# Tuning a minibinder against a SnoaL-like protein

The target is a SnoaL-like domain-containing protein from Hyphomicrobiales.

Target sequence: MRPASLCEVVERARGGDWDHHLQNFLDAFYALDGDITAQGAMIAEDPGFLGDARPDAFLGGVGEHLARRWRLRFIPAWVRHEARYLDTAMFVPDERNLRTYLLCVSPVSFRPWLIFTGPDPLQRARFPYHRGVVRMPLTFPQGPAAAALFEPER

Starting minibinder: MSRERELKRAKKFVEEFKEAAKDSLEAVRKGEELPMEYYYITPEEAKEIIRSILRDIGIPEDLMELIPEEEYKEIAELFNEVAEIMKRNR

Every structure and binding outcome here comes from computation, with nothing measured in a lab.

## 1. E16Q/A20Q

In the binder's first helix, E16 rests against target A89, while A20 meets target R99 and T100, hydrogen bonding to T100 through its backbone. What does E16Q/A20Q do to binding strength?

Result: Predicted strength falls sharply, and the starting design remains the incumbent.

The mutant has no reliable placement on the target. Glutamine may be too bulky for alanine's close fit, but this pair cannot separate the two swaps.

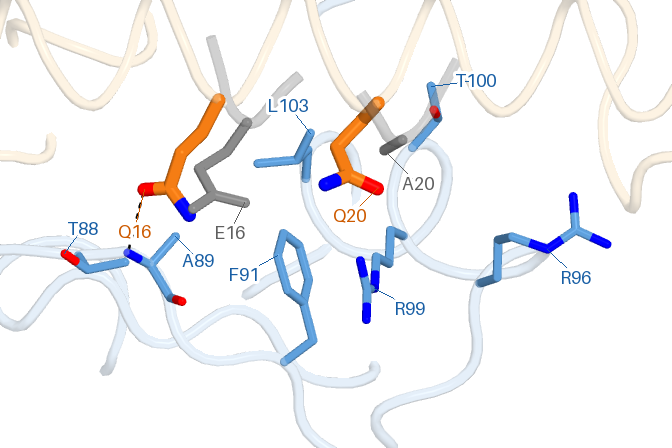
E16Q/A20Q near target A89, R99 and T100, with old side chains gray, new ones orange and target residues blue. The close-ups each come from a single predicted structure, whose polar contacts are dashed; the text counts only contacts that most of the models share.

## 2. P35S/Y40W

In the binder loop after helix 1, P35 contacts target L98 and Y101, and Y40's backbone hydrogen bonds to target Q142. Does P35S/Y40W raise, lower or preserve binding?

Result: It greatly lowers predicted binding.

The binder shifts, S35 only grazes target L98, and W40 finds no lasting partner. Losing proline's rigid, nonpolar ring plausibly loosens the loop, though tryptophan may contribute.

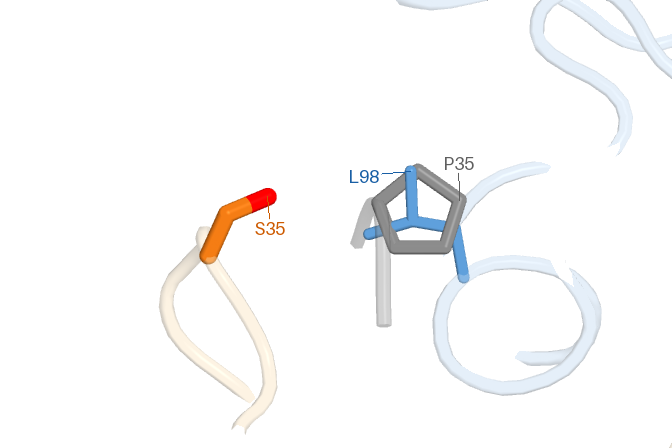
P35S beside target L98, with the old binder overlaid on the new pose.

## 3. I53L

Binder I53, in helix 2, leans on target R111. Does binding survive I53L intact?

Result: No, it is predicted to weaken.

L53 reaches target C104 and makes a backbone hydrogen bond to R111, but the binder moves and its R5 loses a salt bridge to target D87. Even different branching seems enough to disturb the neighboring helix's fit.

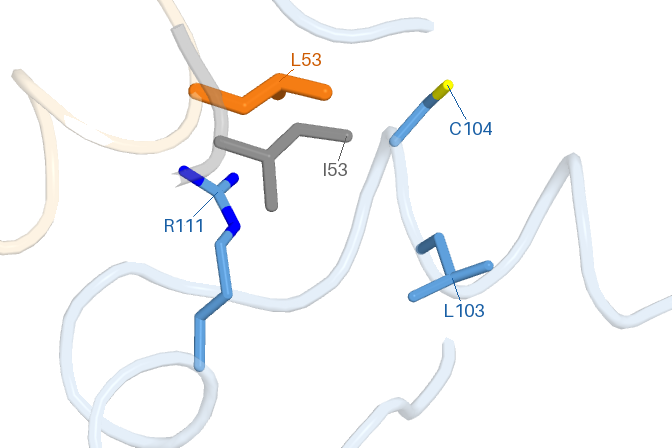
I53L among target L103, C104 and R111.

## 4. Y39H/S52T

Binder loop residue Y39 touches target T139 and Q142, while S52 in helix 2 brushes target F150. Does Y39H/S52T make the binder less effective?

Result: No, it is predicted to be more effective, and this mutant becomes the incumbent.

H39 skims target A148, and T52 has no stable contact. The binder resettles, its M36, I49 and F79 all leaving target F140. These contacts don't explain the gain, and neither swap can claim it alone.

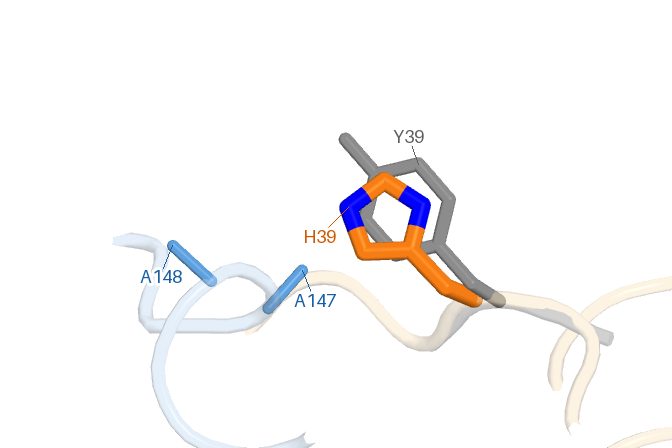
Y39H near target A147 and A148, with the old binder overlaid on the new pose.

## 5. R9Y/Y38A

Binder R9, in helix 1, lies against target Y85 and L114, hydrogen bonds to the L86 and P112 backbones, and pairs with D87. The binder loop's Y38 hydrogen bonds to target T100. How does R9Y/Y38A affect binding strength?

Result: Computed strength drops steeply.

In a shifted pose, Y9 contacts target R111, P112 and L114 and bonds to R111's backbone, while A38 loses touch. Tyrosine probably cannot replace arginine's charge and multiple hydrogen bond donors, though trimming Y38 may also hurt.

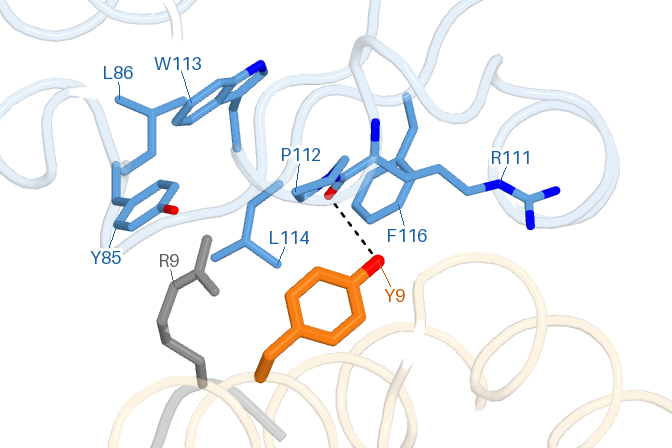
R9Y amid target Y85, L86, R111, P112 and L114.

## 6. M1E/R9K

The binder's terminal M1 touches target Y85, beside the backbone bonds and salt bridge made by R9. Does M1E/R9K strengthen, weaken or maintain binding?

Result: It weakens modelled binding severely.

The pose changes, E1 disengages, and K9 retains only target L114. Lysine stays positive, suggesting that arginine's forked tip matters beyond charge. E1 also adds negative charge near the target's acidic E82, another possible cost.

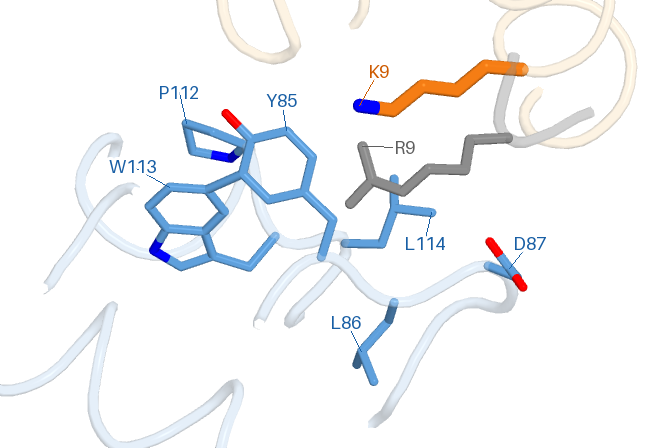
R9K near target L86, D87, P112 and L114.

## 7. R9V/F17V

Two turns along the binder helix from R9 and its polar network, F17 sits on target L103 and C104. Does binding come through R9V/F17V intact?

Result: No, it is predicted to be far weaker.

The binder shifts, with V9 holding only target L114 and V17 scarcely reaching L103. Valine looks too short at both sites, and its side chain cannot hydrogen bond.

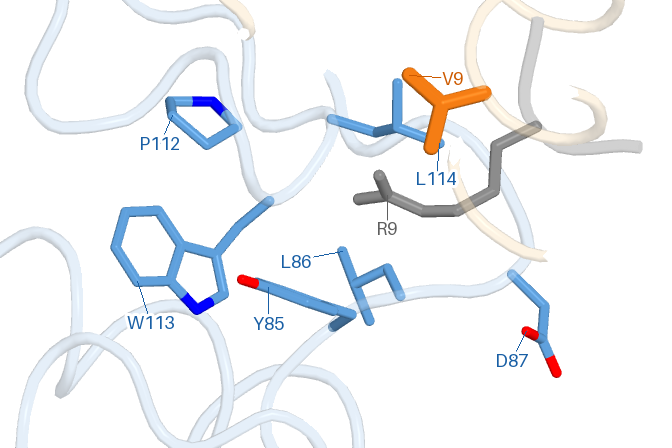
R9V with target Y85, L86, D87, P112 and L114.

## 8. H39Y/I53E

Binder H39 lightly touches target A148, and binder I53 lies against target R111. Is the binder less effective with H39Y/I53E?

Result: Yes, its expected binding is much poorer.

No dependable pose emerges. The starting design docked with Y39, so suspicion falls on E53. Despite the nearby arginine, a carboxylate may be costly to bury beside target L103 and F116.

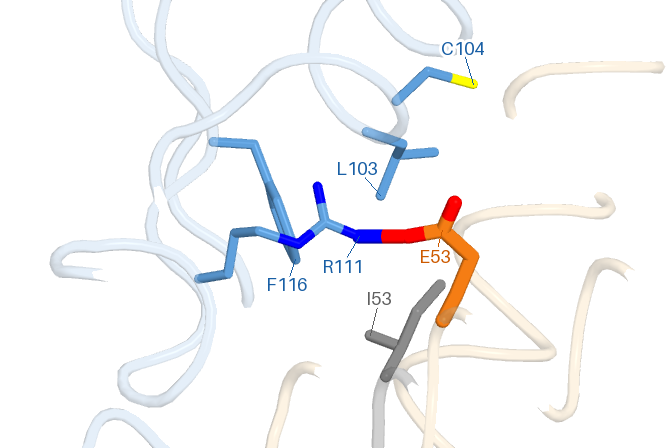
I53E beside target L103, C104, R111 and F116.

## 9. E37N

Binder loop residue E37 makes glancing contact with target F150. What is the impact of E37N on binding?

Result: Predicted strength decreases.

N37 meets target E151 backbone to backbone, and binder H39 does likewise with target L149. However, binder R9 loses its bonds to target L86 and D87. New contacts with the target's tail apparently fail to repay that loss.

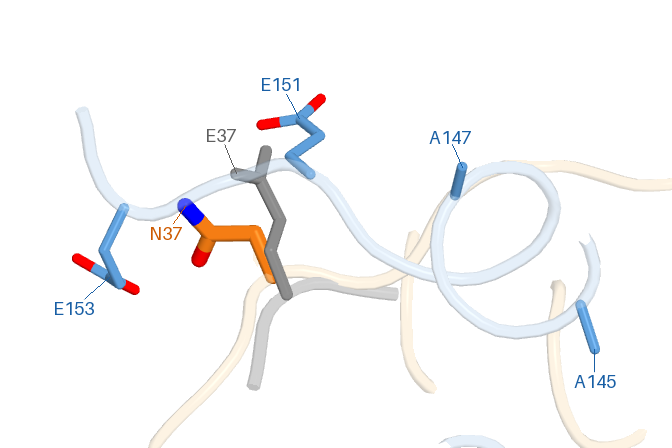
E37N near target A145, A147, E151 and E153.

## 10. P35T/Y40R

In the incumbent's loop, P35 rests on target L98, and Y40 has no regular partner. Does P35T/Y40R raise, lower or preserve binding?

Result: It lowers computed binding substantially.

T35 keeps the L98 contact and R40 stays unengaged, but the binder moves and its R9 loses the salt bridge to target D87. Proline may help by shaping the loop, although both mutants replacing it also change Y40.

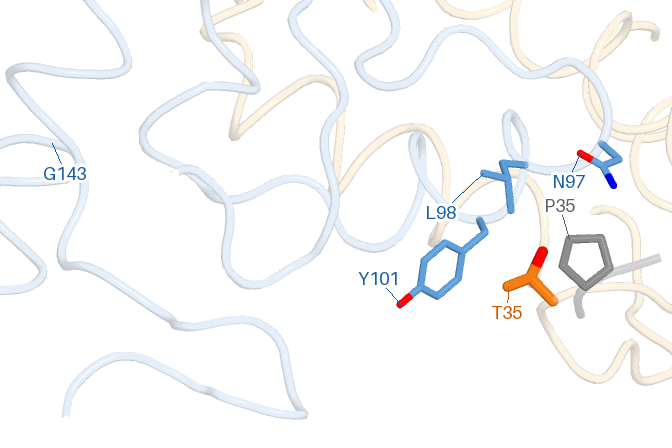
P35T among target N97, L98, Y101 and G143.

## 11. E32S

Earlier in that binder loop, E32 just brushes target N97. Does binding withstand E32S?

Result: No, it is predicted to weaken greatly.

S32 makes no persistent contact, and the pose shifts. Losing so faint a contact doesn't explain so large a drop.

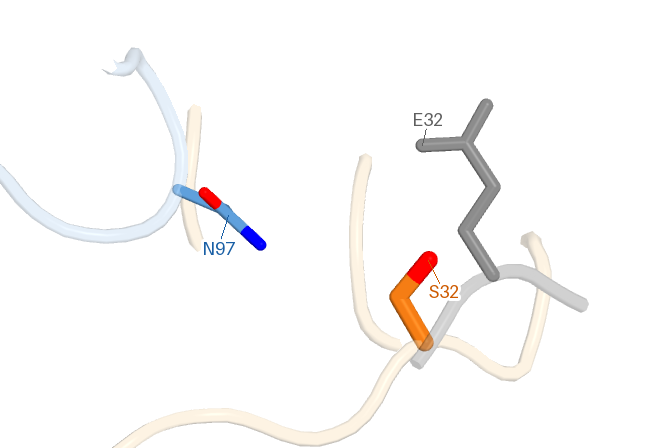
E32S beside target N97.

## 12. D23N/I57L

Binder D23, in helix 1, forms a salt bridge with target R96, while I57 in helix 2 contacts target R111 and L114. Does D23N/I57L leave the binder less effective?

Result: Yes, it is predicted to be less effective.

N23 offers R96 a neutral hydrogen bond, and L57 trades L114 for target P112. Binder R5 and R9 both lose their salt bridges to target D87. Weaker charge pairing and altered packing could each contribute.

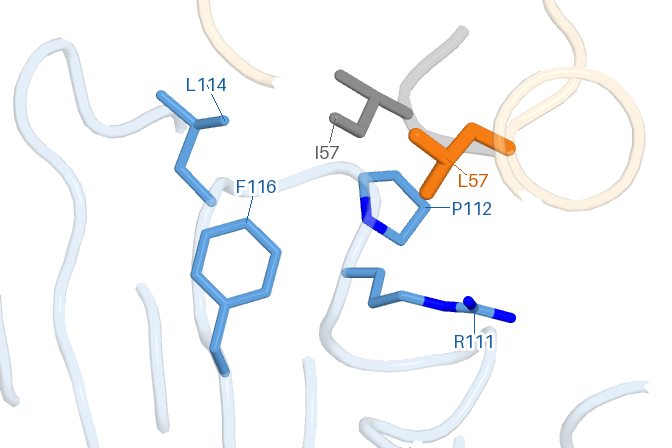
I57L against target R111, P112, L114 and F116.

## 13. F17I/E45D

Binder F17 covers target L103 and C104, whereas E45 in helix 2 has no consistent contact. How does F17I/E45D change binding strength?

Result: Modelled strength plunges.

The mutant cannot be placed with confidence. Removing the aromatic ring is the likelier cause, though aspartate also suits helices less well than glutamate.

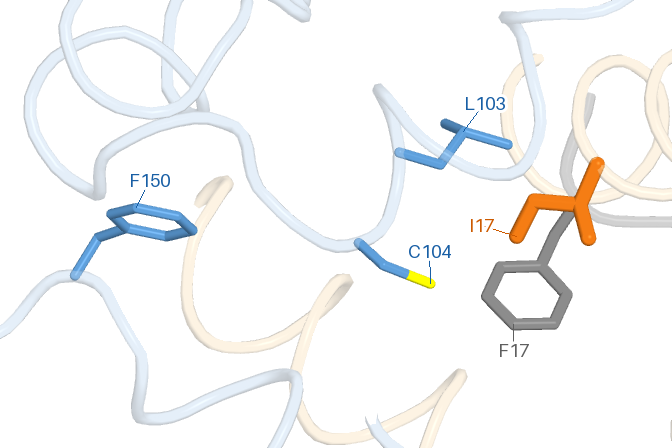
F17I near target L103, C104 and F150.

## 14. E16Q

Binder E16 sits against target A89. Does E16Q alone increase, reduce or preserve binding?

Result: It increases predicted binding, making this mutant the incumbent.

Q16 touches target T88 and A89 and hydrogen bonds to A89's backbone. Its neutral amide can donate a hydrogen bond where glutamate cannot, which probably suits this target loop. That points to A20Q as the first mutant's problem, although the backgrounds differ.

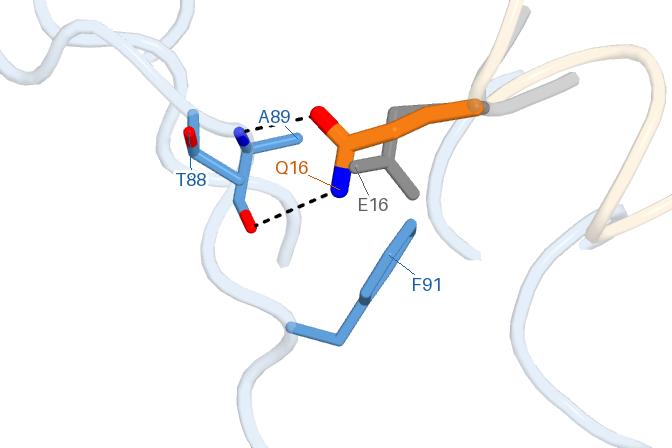
E16Q beside target T88, A89 and F91.

## 15. F17I/A27S

In the incumbent's first helix, F17 contacts target L103, and A27 grazes target N97. Does binding survive F17I/A27S intact?

Result: No, it is expected to be much weaker.

I17 hardly reaches L103, S27 still grazes N97, and binder R9 loses its salt bridge to target D87. Every mutant shrinking F17 fares badly, suggesting its bulk matters, though each carries a second swap.

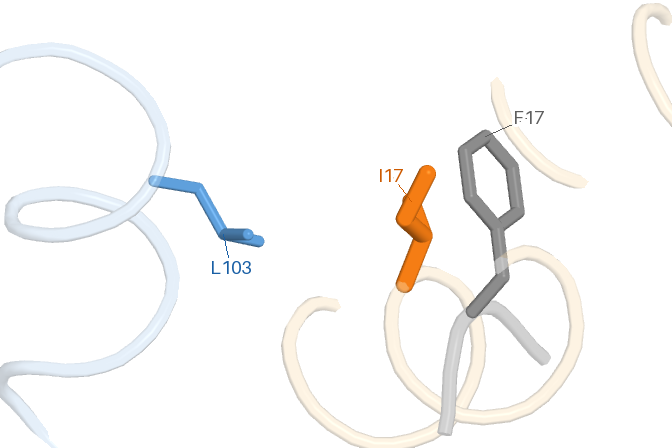
F17I next to target L103.

## What this target wants

The best design carries E16Q/Y39H/S52T. It has a confidently modelled interface and is predicted to bind far better than the start.

Final sequence: MSRERELKRAKKFVEQFKEAAKDSLEAVRKGEELPMEYHYITPEEAKEIIRTILRDIGIPEDLMELIPEEEYKEIAELFNEVAEIMKRNR

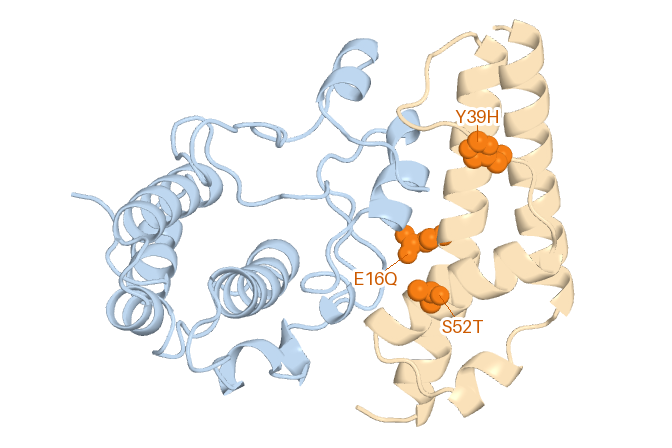
The final complex, with the target pale blue, the binder pale orange and the E16Q/Y39H/S52T side chains as orange spheres.

The predictions favor an interface led by binder helix 1. Arginines at 5 and 9 engage the target's acidic E82/D87 patch and nearby backbone, and glutamine at 16 bonds to target A89. Binder F13 and F17 supply large nonpolar rings against target L103, small A20 and S24 fit against target T100, and acidic D23 and E26 pair with target R99 and R96.

Elsewhere in the binder, they favor loop residues P35, M36 and Y38 against target L98, T100 and Y101, with isoleucines at 53 and 57 and aspartate at 56 around target R111. Binder H39 and T52 are supported only as a pair.

They argue against replacing binder R9 or P35, shrinking F17, enlarging A20 or charging I53, though that evidence comes from paired swaps. Single swaps favor keeping E32, E37 and I53, even where a replacement adds contacts.